A tyrosine sits on a loop beside a proline, offering its broad aromatic ring to an approaching helix. It belongs to our target, the POTRA domain of the cell division protein FtsQ from Mycolicibacterium smegmatis. Every structure and binding effect here is computed, not measured.

Target sequence: MSARNVEVSGLAEIPQEEVLTAAAVAPGTPLLQVDTDAVAERVATIRRVATARVQREYPSTLKISIVER

Starting minibinder: SRRTKRRLARRLRSAMERNGVPELLPRGDPDAFLSAAQRLAEQVVRDAGDEARSVNDPGDLVPIALEQMGLTHAVLEALAR

A model of the two together, with the target as the first chain:
Amino acid sequence: MSARNVEVSGLAEIPQEEVLTAAAVAPGTPLLQVDTDAVAERVATIRRVATARVQREYPSTLKISIVER
Amino acid sequence: SRRTKRRLARRLRSAMERNGVPELLPRGDPDAFLSAAQRLAEQVVRDAGDEARSVNDPGDLVPIALEQMGLTHAVLEALAR
Repeated sequence: MSARNVEVSGLAEIPQEEVLTAAAVAPGTPLLQVDTDAVAERVATIRRVATARVQREYPSTLKISIVER
Repeated sequence: SRRTKRRLARRLRSAMERNGVPELLPRGDPDAFLSAAQRLAEQVVRDAGDEARSVNDPGDLVPIALEQMGLTHAVLEALAR
């Protein structure tokens, strides 16, 4: 199973779709194969993002936690 | 660090073997396998305290442990069904 759920927390002004686009996790990618540090780095390129943390929650959830500037 | 994650993954592997987690995979239940691995990975990180301070995601230990156990392909096949 790929990441069936991508949960984004900590949003205020940034649209969730912008975070998901920056995260760029291909549909169907198994959580086992997701590089969570790389995802965090990509999300952190959003100018309004102060920090990004990405964690797997097996079996099927990727959690992205944001702090906005 | 990479060295820290490898060391902790060895502990995860040992915990998985002690708890019969590899046996869940032939039963065709990869979600139960991964859920059990996740719980044990969290316990390993919690028990390691400051040693694990560089580990942001306990789930990082799972793929490393699976490679050490030779189970990566089997798990990926089970998930693809």

That tyrosine, target Y58, meets binder L34, Q38, G59 and V62. On a neighbouring strand, target R56 forms salt bridges with binder D57 and D60, while target L32 offers a nonpolar surface to binder P63, L66 and L76. Each variant mutates the best design so far and is compared with it.

How would G59Q+P63I change the binder's engagement with the target?

Result: Predicted engagement weakens greatly, so we keep the starting design. In binder helix 4, the G59 backbone originally hydrogen-bonds to target R56 and Y58, and P63 rests on target L32. The variant cannot be placed reliably on the target. Larger side chains may crowd this close approach, though either mutation could be responsible.

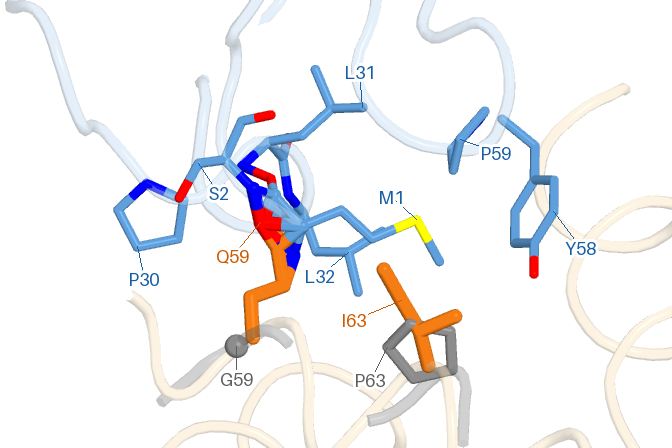
G59Q+P63I near target L32, Y58 and P59, with the old binder overlaid on the new pose, old side chains gray, new ones orange and target residues blue. Each close-up shows one of several predicted models, with close polar atoms joined by dashes; a bond that most other predictions lack is treated as absent in the text.

Does D31L+Q38V affect how the binder binds?

Result: It seems to: predicted binding weakens, and we drop the pair. In helix 3, L31 keeps contact with target P59 and adds target M1. V38 still touches target Y58 but cannot make glutamine's hydrogen bond to its backbone. Binder D57 also loses its salt bridge to target R56, and these polar losses may outweigh the gains.

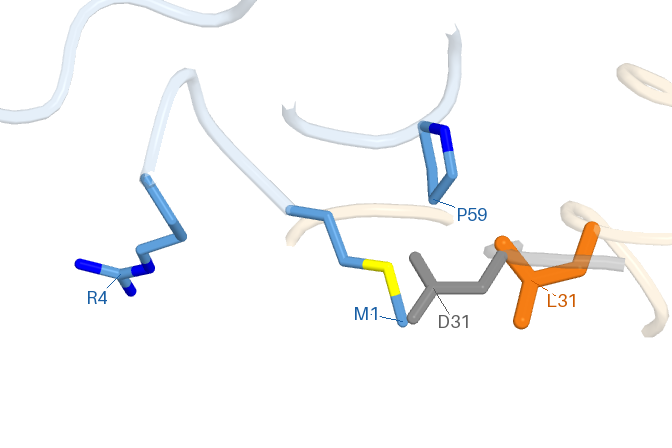
D31L beside target M1, R4 and P59.

Is binding preserved in the S35I variant?

Result: Preserved and improved, the prediction says, so S35I is carried forward. Serine in helix 3 only grazes target Y58 and P59, whereas isoleucine settles against that proline. Its larger, nonpolar side chain probably suits the hydrocarbon ring better than a small hydroxyl does.

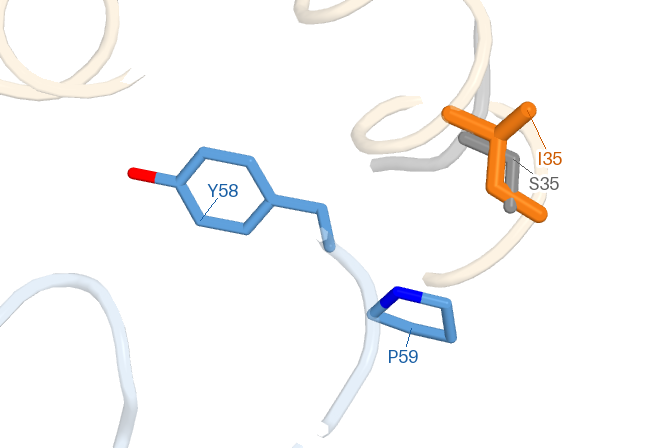
S35I beside target Y58 and P59.

What would A80E do to engagement?

Result: Modelled engagement stays about the same, and we keep alanine. Neither residue at this helix 5 position contacts the target consistently. Binder V75 loses its contact with target L32, at no apparent cost.

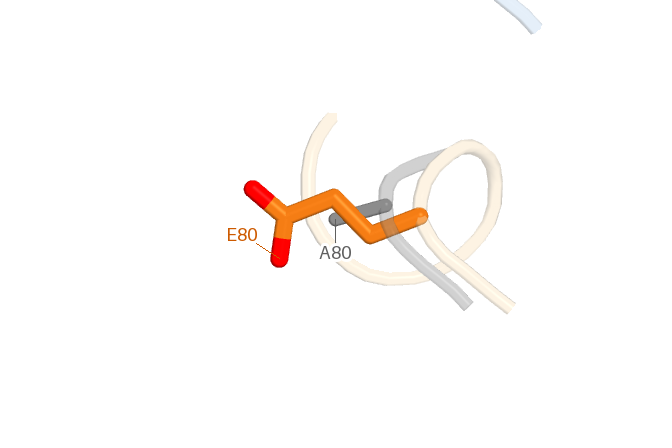
A80E, with no target residue near enough to draw.

Tell me whether P26K+P63A affects binding.

Result: It seems to: computed binding improves, and we keep both mutations. Position 26, in helix 2, has no lasting target contact before or after. Where P63 leans on target L32, A63 only brushes target L32, R56 and Y58. Replacing prolines might relax the binder's helices, but the contacts do not explain the gain, and neither mutation can claim it alone.

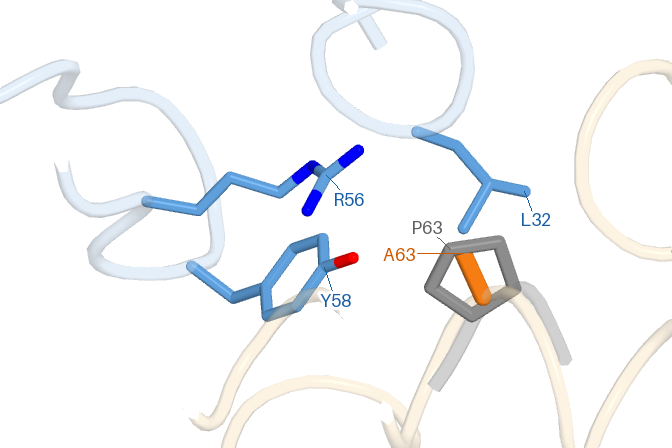
P63A among target L32, R56 and Y58.

Does the E17R+D31V variant preserve binding?

Result: Yes, predicted binding is essentially preserved, and the best design so far stands. Position 17, in helix 1, stays out of the interface, and V31 touches target P59 as aspartate does. That contact apparently needs no charge.

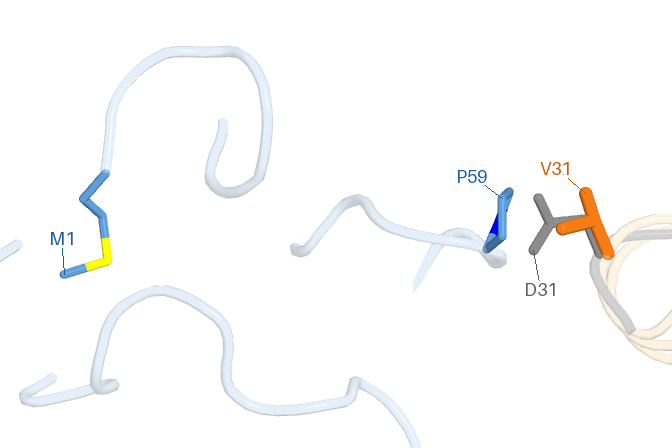
D31V near target M1 and P59.

How would R13V+N56S alter engagement?

Result: Expected engagement is roughly unchanged, so neither mutation is kept. Position 13, in helix 1, makes no stable target contact either way. In the binder's loop, N56 has a backbone hydrogen bond to target Q55. S56 instead bonds to target R53 through its backbone and to target D37 through its side chain, perhaps an even trade.

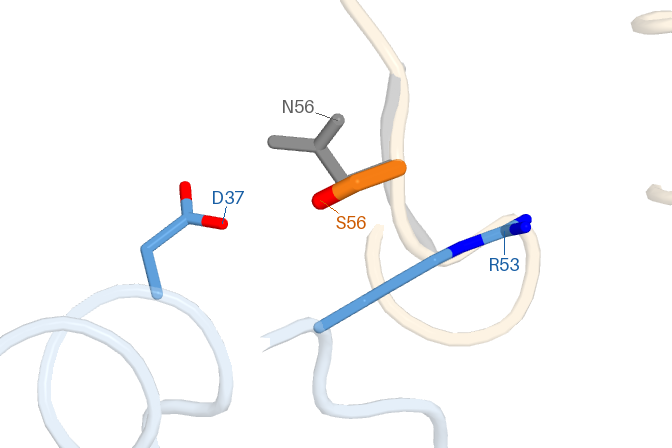
N56S with target D37 and R53.

Does P22I+A80E make a difference to binding?

Result: It seems to: predicted binding improves slightly, and both mutations go forward. Neither position 22, in helix 2, nor position 80 holds a target contact before or after, so the interface offers no explanation. The earlier neutral result for A80E hints at P22I, but that mutation is not tested alone.

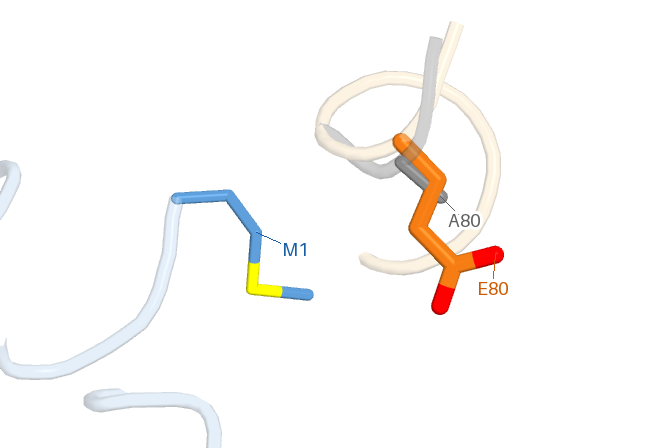
A80E near target M1.

Is binding retained with A63W?

Result: No, it is sharply reduced in the model, and alanine stays. Tryptophan lies against target L32 and Q33, but binder L66 loses target L32, binder L76 loses target Q33, and binder D57 no longer nestles against target R56. The bulky ring seems to make its own contacts at its neighbours' expense.

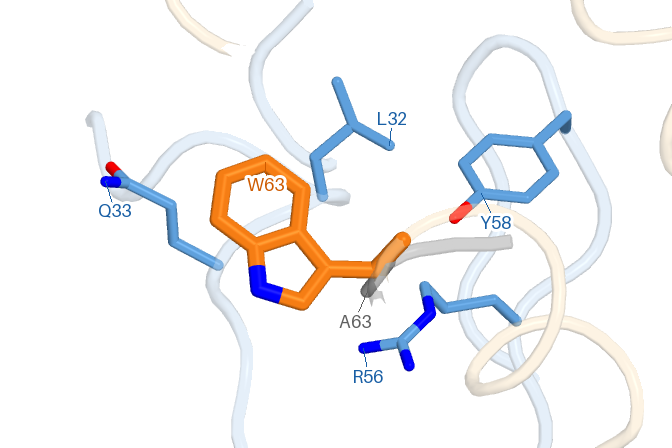
A63W among target L32, Q33, R56 and Y58.

How would engagement respond to N56D+V62T?

Result: It is predicted to weaken, so we discard the pair. D56 trades a backbone hydrogen bond with target R53 for a salt bridge, but sits near the like charge of target D37. In helix 4, polar T62 gives up valine's contact with target Y58, while binder D31 and I35 leave target P59. Repulsion, lost nonpolar contact or both could be to blame.

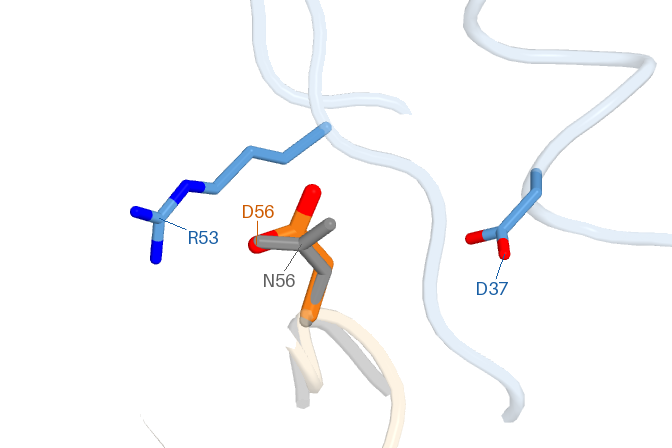
N56D with target D37 and R53.

Would you expect V62I+E80F to affect binding?

Result: It appears to: computed binding weakens greatly, and neither mutation stays. I62 still meets target Y58, and F80, unlike glutamate, engages target M1 through packing and a backbone hydrogen bond. Binder H73 gains target P30 and Q33. However, binder D31 and I35 cede target P59 to binder L34, and binder Q38 comes off target Y58. The binder may be settling into a poorer fit around that loop.

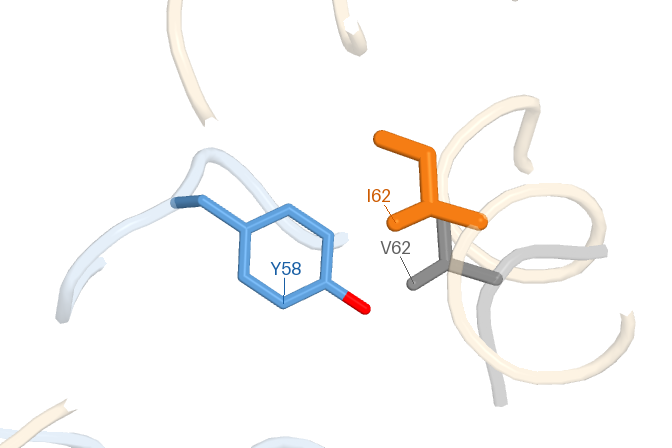
V62I beside target Y58.

Is binding preserved with R13A+P58V?

Result: No, predicted binding is reduced, and we set the pair aside. Position 13 remains outside the interface. Binder P58, at the start of helix 4, skims target Q55, while valine has no consistent contact. Binder I35 loses target P59 and binder L76 loses target Q33, so proline's rigidity may help position the binding surface.

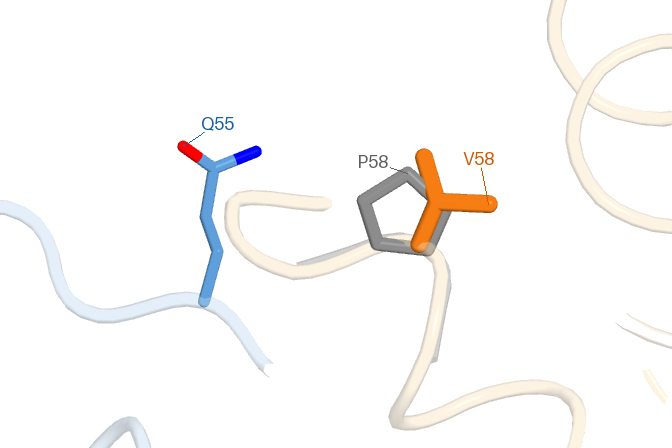
P58V near target Q55.

How would D31V+A63P change engagement?

Result: Modelled engagement is about the same, so the best design so far stands. V31 keeps target P59 and adds target M1, and the restored P63 sits more closely on target L32 than alanine does. Binder Q38 and G59 gain hydrogen bonds to the target without evident benefit. Proline's acceptability here cautions against crediting the earlier gain to P63A alone.

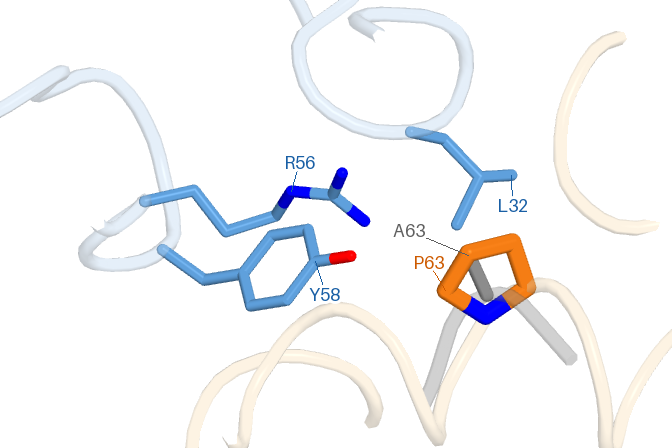
A63P among target L32, R56 and Y58.

Tell me whether A63Y influences binding.

Result: It may: predicted binding is probably weaker, and we retain alanine. Tyrosine makes fuller contact with target L32, but binder D57 stops packing against target R56. Proline brings the same loss without a clear penalty, so ring size is the likelier explanation.

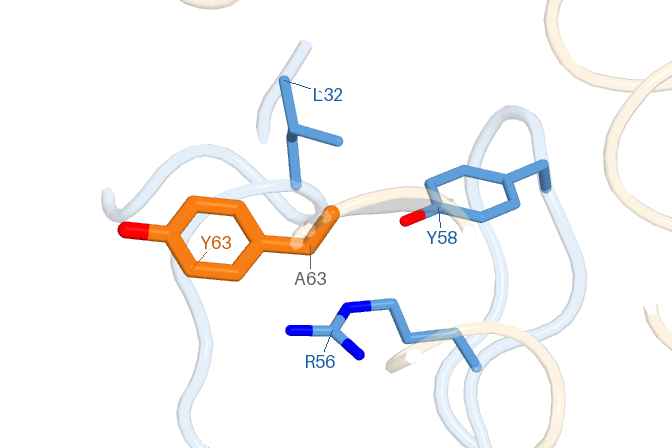
A63Y among target L32, R56 and Y58.

Is binding maintained in the D57W+A63W variant?

Result: No, predicted binding falls steeply, and the pair is dropped. D57, in the binder's loop, hydrogen-bonds to target T36 and the backbone of target R56, pairs with that arginine's charge and lies against target Q55. The variant has no dependable bound arrangement. Tryptophan cannot reproduce aspartate's chemistry, but A63W is already costly alone.

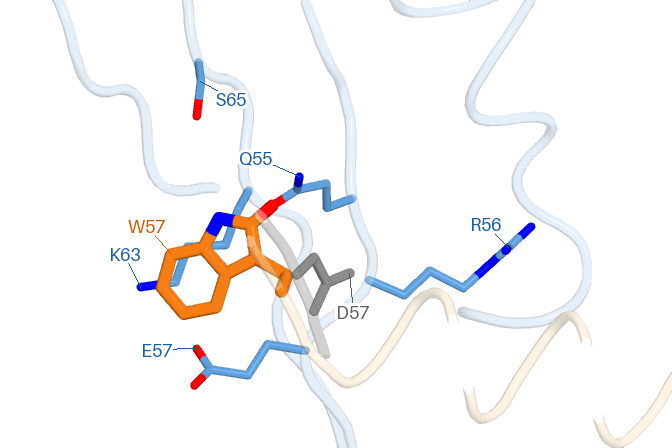
D57W near target Q55, R56 and E57, with the old binder overlaid on the new pose.

What would D57T+E80K do to engagement?

Result: Computed engagement becomes far weaker, and we keep neither mutation. The complex is too uncertain to read new contacts from. Since E80 has no regular target partner, suspicion falls on D57T: threonine can hydrogen-bond but has no charge to offer target R56.

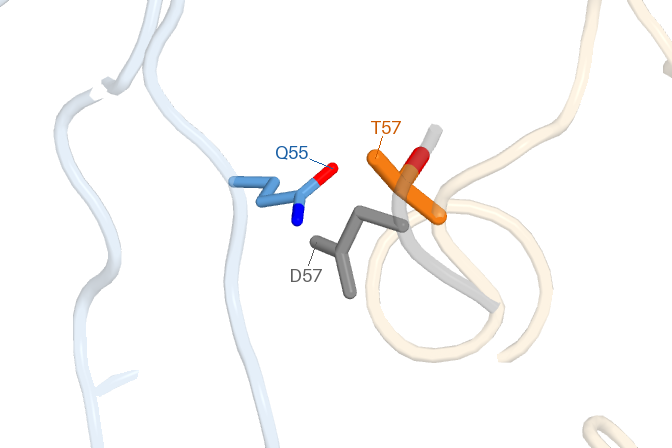
D57T near target Q55, with the old binder overlaid on the new pose.

Does N56E+D60Y affect how the binder binds?

Result: It seems to: predicted binding weakens greatly, so the pair is rejected. E56 touches target R53 without asparagine's backbone hydrogen bond. Y60, in helix 4, removes a like charge near target D37 but replaces the salt bridge to target R56 with a glancing contact. Binder K5 also loses its salt bridge to target D37. The missing charge pairs plausibly contribute, though the mutations are not separated.

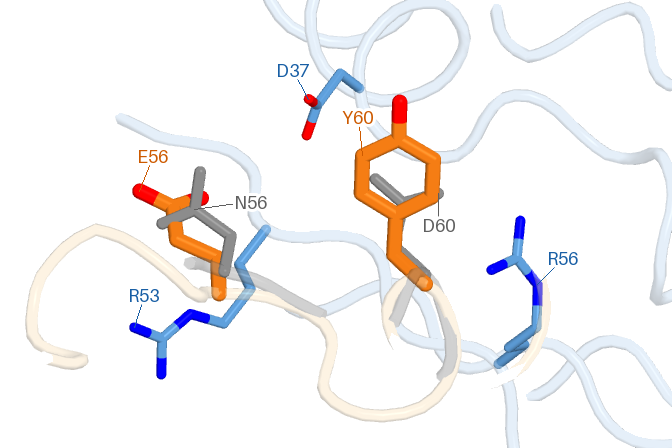
N56E+D60Y with target D37, R53 and R56.

Is binding preserved in the D57L variant?

Result: No, it is greatly reduced in the prediction, and aspartate stays. No trustworthy placement on the target emerges. Leucine branches much as aspartate does but is nonpolar, so this single mutation suggests that the carboxylate's bonds to target T36 and R56 help anchor the binder.

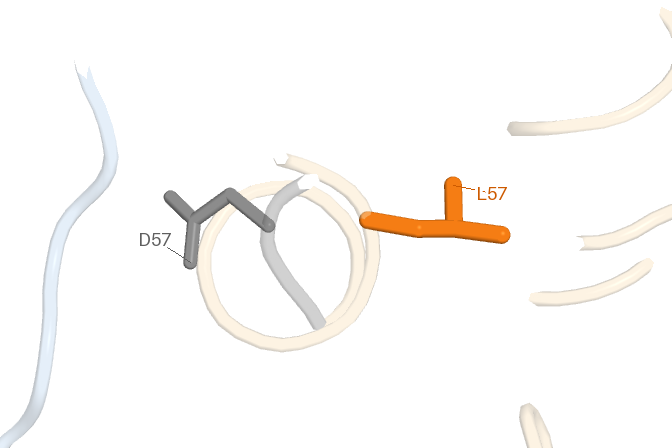
D57L, with the old binder overlaid on the new pose and no target residue near enough to draw.

The best design overall carries P22I+P26K+S35I+P63A+A80E. It is predicted to bind far better than the start, with moderate confidence in the modelled interface.

Final sequence: SRRTKRRLARRLRSAMERNGVIELLKRGDPDAFLIAAQRLAEQVVRDAGDEARSVNDPGDLVAIALEQMGLTHAVLEALER

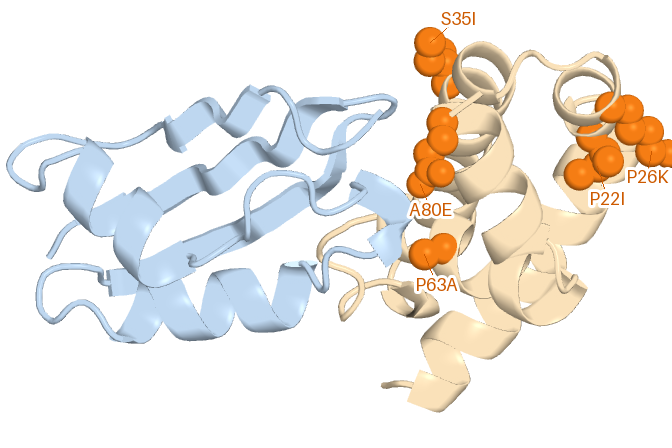
The final complex, with the target pale blue, the binder pale orange and side chains that differ from the start as orange spheres.

So what does this target want? The predictions favor aspartate at binder position 57, facing target T36 and R56, and less conclusively a second aspartate at 60 for the same arginine. Around target Y58 and P59 they favor nonpolar contact, most clearly from binder I35, alongside the retained L34, Q38 and V62. Binder L66, V75 and L76 cover target L32, binder L79 meets target M1, and binder K5 pairs with target D37, though none of these is varied.

The predictions also favor a compact residue, alanine or proline, at binder position 63, and argue against aromatic rings there or removing the charge at 57. Keeping binder P58 and G59 looks prudent, although each is changed only in a pair. Added contacts do not reliably improve predicted binding, especially when they disturb the fit around the target's arginine and its tyrosine loop.